# Side-chain changes in a minibinder against a tail assembly chaperone

The target was a tail assembly chaperone.

Target sequence: MSDNNAQNQNDALITDFKARLAERAKSRYPTGTLIRFNRKDDKGVKRKYAALFAAKRWWTTSVVRGIALMSDQQFFDMLASDEVTKVEVATDFQRIK

Starting binder sequence: QFFEDFGVEVESVEELKNLLERFVESLESGEPVPEEYREALKSEEDIEIVKEGLKRMIKWFEE

Backbone model:
Amino acid sequence: MSDNNAQNQNDALITDFKARLAERAKSRYPTGTLIRFNRKDDKGVKRKYAALFAAKRWWTTSVVRGIALMSDQQFFDMLASDEVTKVEVATDFQRIK
Amino acid sequence: QFFEDFGVEVESVEELKNLLERFVESLESGEPVPEEYREALKSEEDIEIVKEGLKRMIKWFEE
């Protein structure tokens, strides 16, 4: 399927790039990773967000919907948008025991 | 360091914290959570990771 005509090749390459970006993010940010960021709403106001990677999903909080479950693809597509700024990661998981 | 720009309304941050706390309490007590979240949490390990992560998230918003 990925080695057919040029149009299918372009779609496959874009899909592959996004998949490789998500894969690298997973290898860099293990389960339990916390990310915070600002996202601009439709009035142009930047609001604070946080997301947790767990159970193969991004548990993303937003004031409007509470907790949204996002796939890697959805999440990193959102982070790449112009609406999102100040993306910061917290990878310091303290051992409780 | 956490929420530097444009500030988060104290009321909106508090509402978010209350939502997250209620969700964590539901996971801890075994009360039903919405189906969407239950379908994602298939193992006890995943449940514990989510609970701990959400608690850290709440703490992070408080700082």

All structures and outcomes described here were predicted by computation, and none was measured experimentally.

## Round 1: V10A

The binder loop change V10A ranked about level with the starting design and was not kept. V10 had made no steady contact with the target, whereas alanine rested against target V63, and binder F61 gained a contact with target Y49. These additions brought no clear predicted benefit.

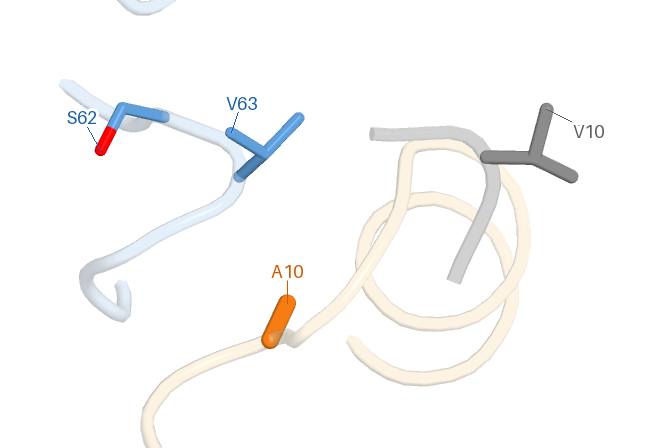
V10A near target S62 and V63, with the old binder laid onto the new pose, the old side chain in gray, the new one in orange and target residues in blue. Here and below, any dashes link polar atoms that lie close in one sampled model; the text counts only contacts that most of the models share.

## Round 2: L41Y

L41Y, in the loop after the binder's second helix, was predicted to weaken binding greatly and was discarded. Leucine had lain against target W59, but with tyrosine the binder could not be placed confidently. The space beside this tryptophan may suit an aliphatic side chain better than a longer, rigid ring with a polar tip.

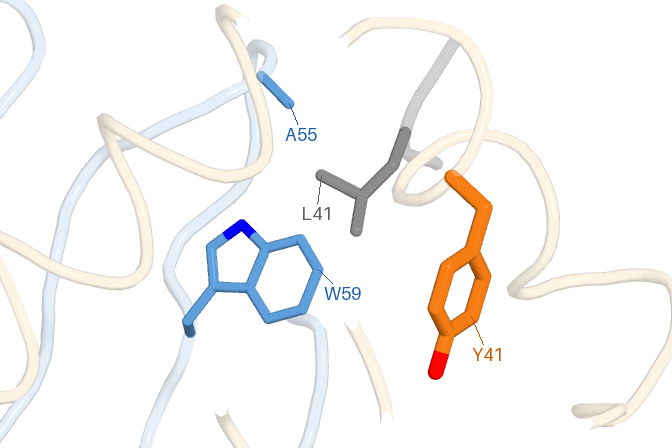
L41Y near target A55 and W59, with the variant laid onto the earlier design's pose.

## Round 3: D46F

With D46F in the binder's third helix, the modelled interaction got weaker, so the starting design was retained. Aspartate had contacted target A55, and the variant yielded no reliable binding geometry. A bulky hydrophobic ring may have been a poor substitute for a short, charged side chain beside this target loop.

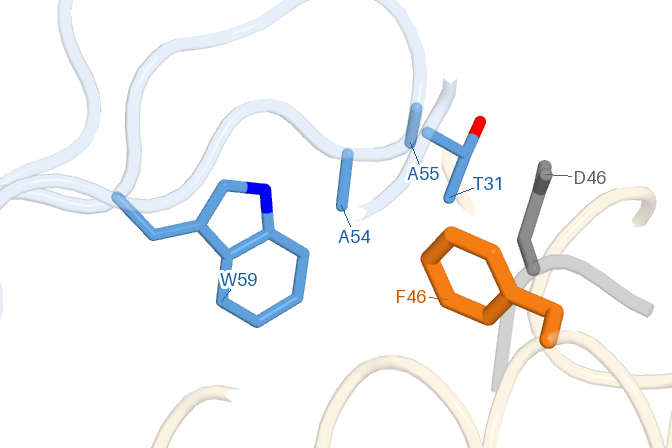
D46F with target T31, A54, A55 and W59.

## Round 4: Y37W

Y37W, in the second helix, left predicted binding essentially unchanged and was not adopted. Tyrosine had contacted target W59, I67 and L69 and hydrogen-bonded to the I67 backbone. Tryptophan kept only the packing with W59 and I67. Elsewhere, binder F23 lost target W59, while binder F61 gained target K48 and Y49. The larger ring or those distant gains may have offset the losses.

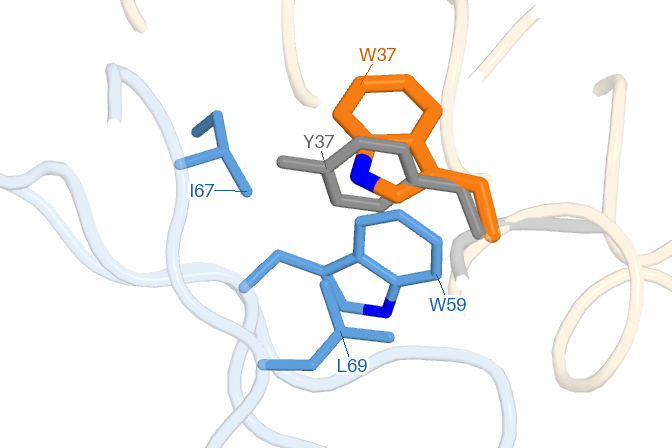
Y37W with target W59, I67 and L69.

## Round 5: D5I

The loop change D5I made no appreciable difference to the ranking and was set aside. Neither aspartate nor isoleucine engaged the target steadily, so the added hydrophobic surface apparently found no partner.

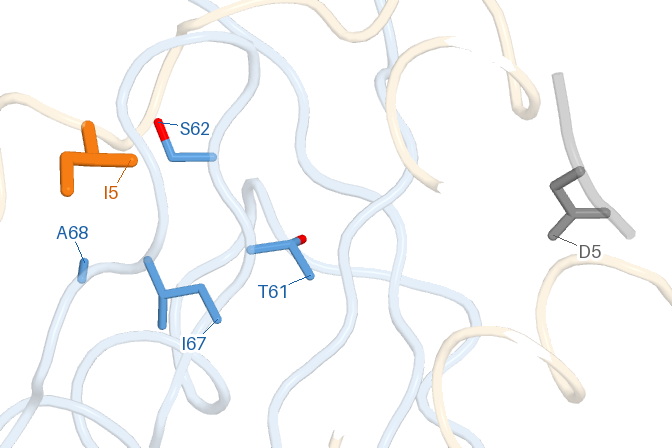
D5I with target T61, S62, I67 and A68, with the old binder laid onto the new pose.

## Round 6: L16K

After L16K in the first helix, the modelled interaction was about as strong as before, and leucine was retained. Its contact with target T61 gave way to a hydrogen bond between lysine and the backbone of target K48. The binder also shifted, bringing its L54 against target I67. This rearrangement may have accommodated the charge by exchanging one set of interactions for a comparable one.

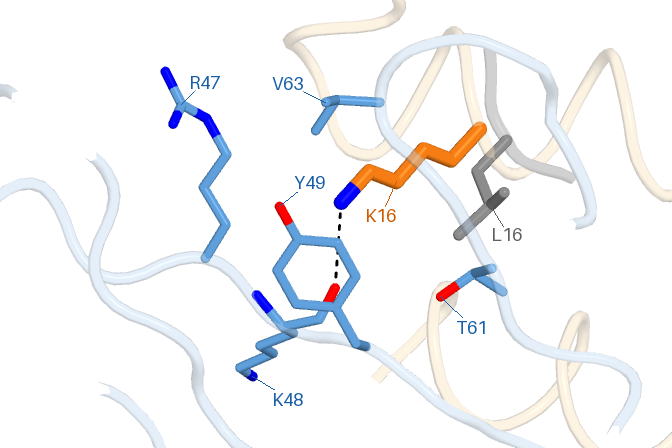
L16K with target R47, K48, Y49, T61 and V63.

## Round 7: E63Q

E63Q, at the binder's C-terminus, was predicted to improve binding, and this variant became the best design so far. Neither residue made a steady target contact. Binder F61 gained target Y49 and binder M57 lost target T61, an exchange that did not clearly explain the result. Removing a negative charge may have acted indirectly on the end of the third helix.

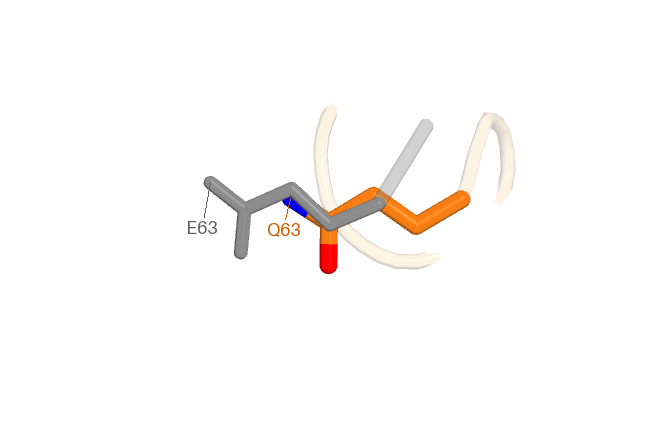
E63Q, with no target residue close enough to be drawn.

## Round 8: F23Y, E36Q and G53P

Together, F23Y, E36Q and G53P ranked far lower than the E63Q design and were dropped. Binder F23 had lain against target W59 and I67, binder E36 had grazed target L69, and binder G53 had lightly met target L34 and L52. The variant could not be positioned with confidence. Proline may have disrupted the third helix, or the new hydroxyl at position 23 may have been unfavorably buried, but the effects could not be separated.

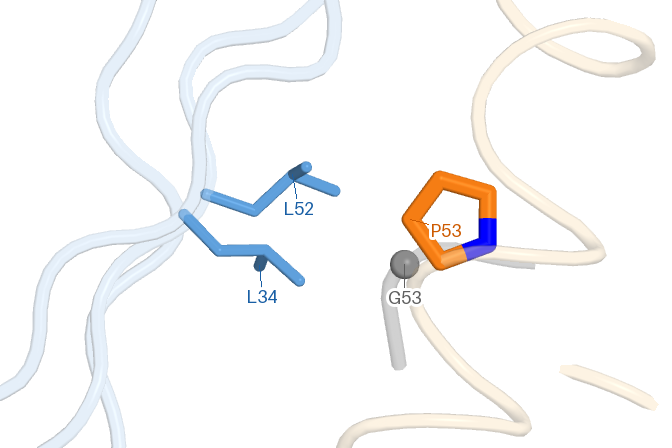
G53P near target L34 and L52, with the variant laid onto the earlier design's pose.

## Round 9: D46G

D46G was predicted to impair binding severely and was rejected. Aspartate had rested against target A55, whereas the glycine variant had no dependable placement. Since both phenylalanine and glycine fared poorly, excess bulk could not be the whole explanation. Aspartate may have supported the third helix as well as the contact, and flexible glycine tends to destabilize helices.

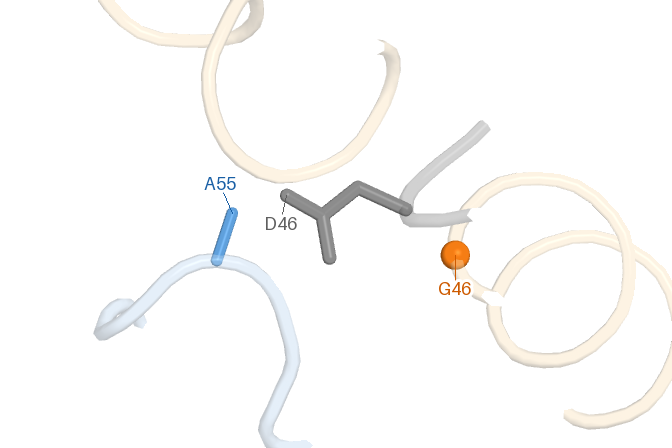
D46G with target A55.

## Round 10: V8A

The binder loop change V8A was predicted to strengthen binding and was carried forward with E63Q. Valine and alanine both formed a backbone-to-backbone hydrogen bond with target G66, and binder M57 regained its contact with target T61. The unchanged local contact offered no explanation, although a smaller side chain may have let the loop settle more easily.

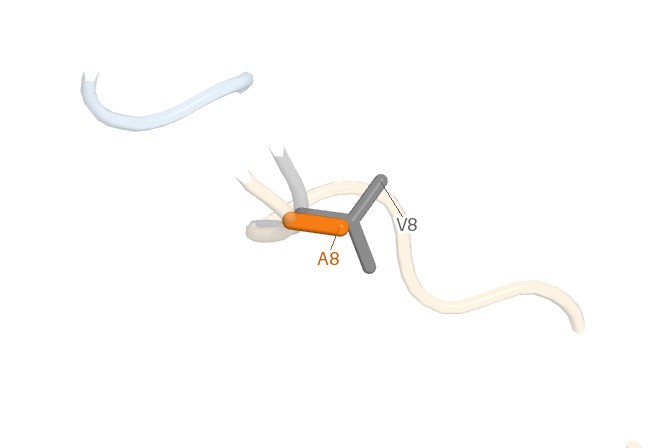
V8A, with no target residue near enough to be shown.

## Round 11: F61K

The modelled interaction got much weaker with F61K in the third helix, and the change was not kept. Phenylalanine had packed against target K48, Y49 and A50, whereas lysine only brushed K48. Binder L16 also lost target S62 and V63, and binder L20 lost target T61. Loss of the ring, perhaps compounded by a positive charge near target K48, seemed to loosen the first helix's contacts too.

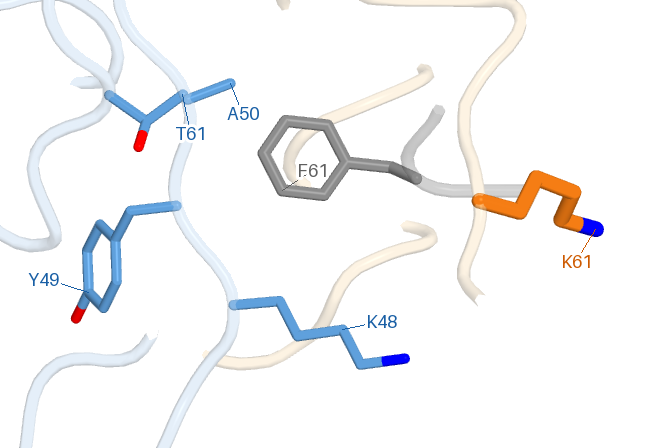
F61K with target K48, Y49, A50 and T61.

## Round 12: W60R

At the neighboring binder position, W60R was predicted to diminish binding sharply and was discarded. Tryptophan had spanned target L34, I35, R36, A90 and F93. Arginine made only glancing contact with target L34, A90, T91, D92 and F93, although binder L54 gained target L52. This largely hydrophobic patch probably favored a broad ring over a flexible cation, which target R36 may also have repelled.

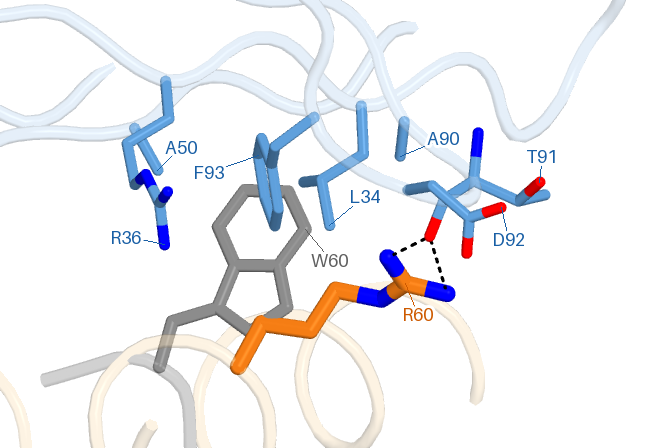
W60R with target L34, R36, A50, A90, T91, D92 and F93.

## Round 13: E9D, E36P and F61S

The combination of E9D, E36P and F61S ranked lower than the best design so far and was not adopted. Binder position 9 exchanged packing with target V64 for a faint contact with target R47, and binder A8 lost its backbone hydrogen bond to target G66. Binder P36 met target L69 more fully than glutamate had, but S61 held none of phenylalanine's contacts with target K48, Y49 and A50. Losing that ring plausibly contributed, as in round 11, though the other changes could also have mattered.

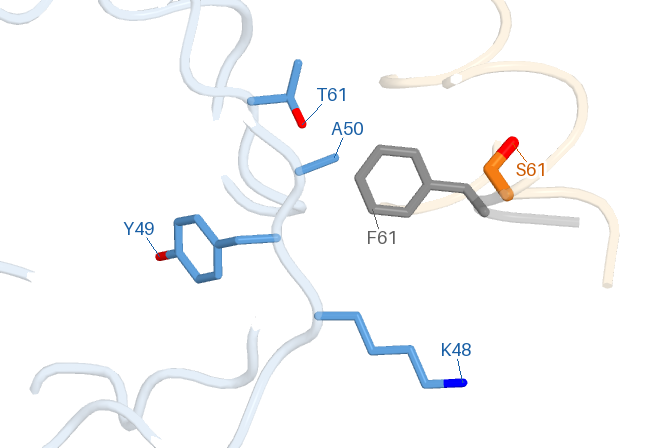
F61S with target K48, Y49, A50 and T61.

## Round 14: V13Y, F23A and L41V

V13Y, F23A and L41V were jointly predicted to weaken binding greatly, and none was retained. Where binder V13 had only grazed target V63, tyrosine contacted target K48 and V63 and hydrogen-bonded to the K48 backbone. Binder V41 still met target W59, but A23 lost phenylalanine's contacts with target W59 and I67.

Binder F6 gained target I67, while binder L16, L20 and D46 lost target V63, T61 and A55, respectively. Shrinking two hydrophobic side chains around target W59 may have outweighed the new contacts, but no change was tested alone.

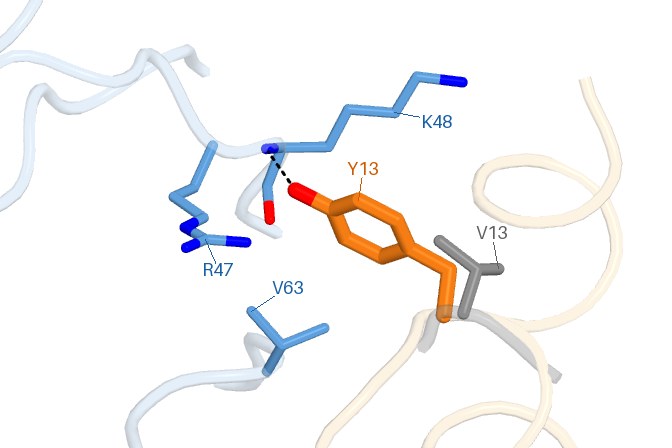
V13Y with target R47, K48 and V63.

## Round 15: E9P, W60Y and F61Y

Introduced together, E9P, W60Y and F61Y were predicted to boost binding, and all three joined V8A and E63Q in the best design so far. Binder Y61 kept the packing with target K48 and A50, though not Y49. It added hydrogen bonds to the backbones of target A50 and T61 and to the T61 side chain. Binder Y60 lay against target R36 and A50, a smaller footprint than tryptophan's.

In the loop, binder E9 had rested on target V64, whereas proline skimmed target V63, V64 and R65, and binder F6 gained packing with target I67. Tyrosine at position 61 offered a plausible explanation, preserving a ring while adding a hydrogen-bonding group. Proline might also have stiffened the loop, however, and the gain could be assigned only to the set.

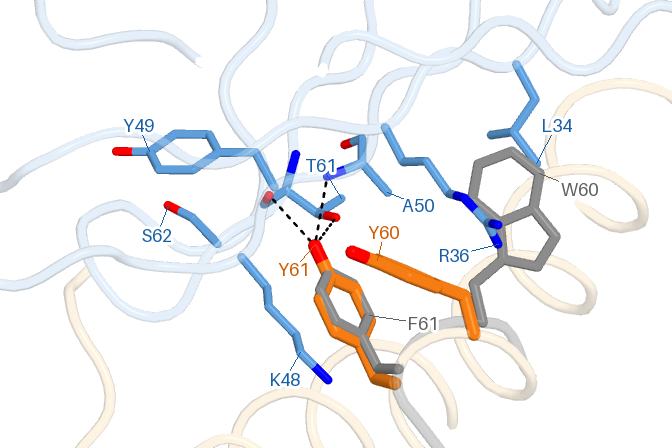
F61Y and W60Y with target L34, R36, K48, Y49, A50, T61 and S62.

## Round 16: F23R

F23R, in the first helix, was predicted to impair binding and was rejected. Arginine kept phenylalanine's contact with target I67 but not with target W59. Binder F6 and Y37 lost their packing with I67, and Y37 also lost its hydrogen bond to that residue's backbone. New contacts from binder L16 and L19 to target G66 apparently did not compensate. The charge probably disturbed the hydrophobic cluster around target W59 and I67.

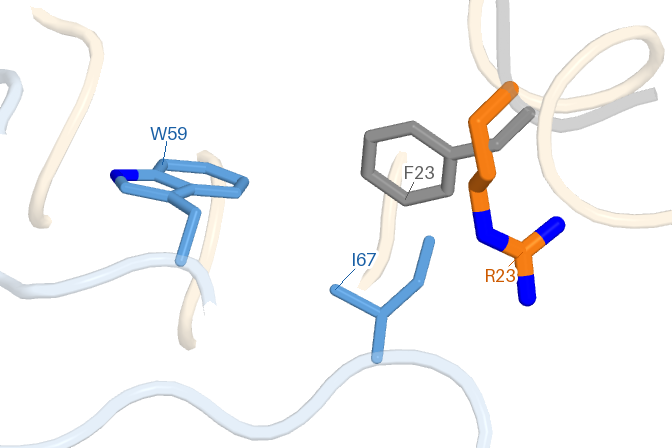
F23R with target W59 and I67.

## Round 17: L16E, L20M and Y60H

With L16E, L20M and Y60H, the modelled interaction became far weaker, and the changes were dropped. Binder L16 had contacted target S62 and V63, whereas glutamate lay against target T61 and hydrogen-bonded to it. Binder M20 lost leucine's contacts with target T61 and I67, and H60 exchanged tyrosine's packing with target R36 and A50 for a marginal contact with target L34.

Binder F6 gained target R65, but the backbone hydrogen bonds from binder F6 and A8 to target I67 and G66 disappeared, as did the contact of binder L19 with I67. Reduced hydrophobic packing and lost backbone pairing probably both contributed, although each change's share remained unknown.

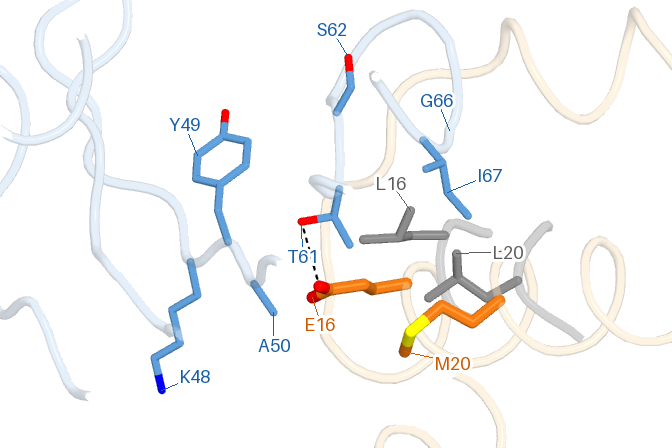
L16E and L20M with target K48, Y49, A50, T61, S62, G66 and I67.

## Final design and the target's preferences

The best design overall came from round 15 and carried V8A, E9P, W60Y, F61Y and E63Q. It ranked far higher than the starting design, and its interface was predicted with confidence.

Final binder sequence: QFFEDFGAPVESVEELKNLLERFVESLESGEPVPEEYREALKSEEDIEIVKEGLKRMIKYYEQ

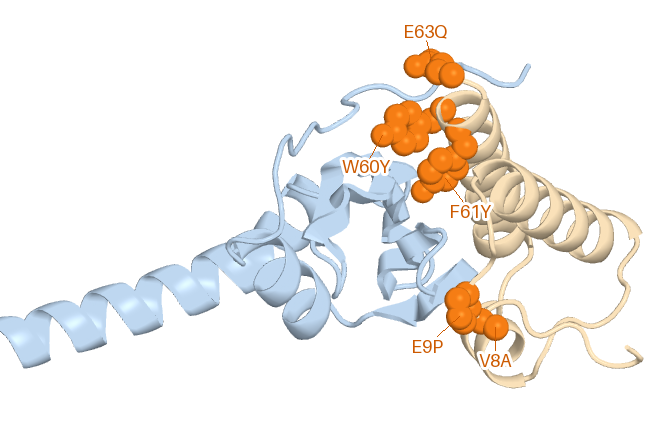
The final complex, with the target in pale blue, the binder in pale orange and the side chains that differ from the start as orange spheres.

The predictions favored a hydrophobic cluster around target W59 and I67, supplied by binder L19, L20, F23, Y37, L41 and V50. Phenylalanine was preferred at position 23 and leucine at 41, while position 37 accepted tyrosine or tryptophan. Alongside this cluster, binder L16 contacted target S62 and V63, and binder F6, A8 and V10 paired through their backbones with target I67, G66 and V63. Alanine was favored over valine at position 8.

Along the binder's third helix, the predictions favored aromatic rings at positions 60 and 61. The best combination had tyrosine at both, with Y61 hydrogen-bonding to target A50 and T61. Binder R56 and M57, which were never varied, covered the surface around target L34. Aspartate was preferred at position 46, beside target A55, and neutral glutamine over glutamate at the C-terminus.

The predictions disfavored positive charges in place of the rings at binder positions 23, 60 and 61, tyrosine at 41, and phenylalanine or glycine at 46. Combinations that put proline in the third helix, shrank the side chains around target W59 or broke the loop's backbone pairing also ranked lower. Overall, they favored keeping the hydrophobic packing and backbone pairing intact, and adding hydrogen bonds where both were preserved.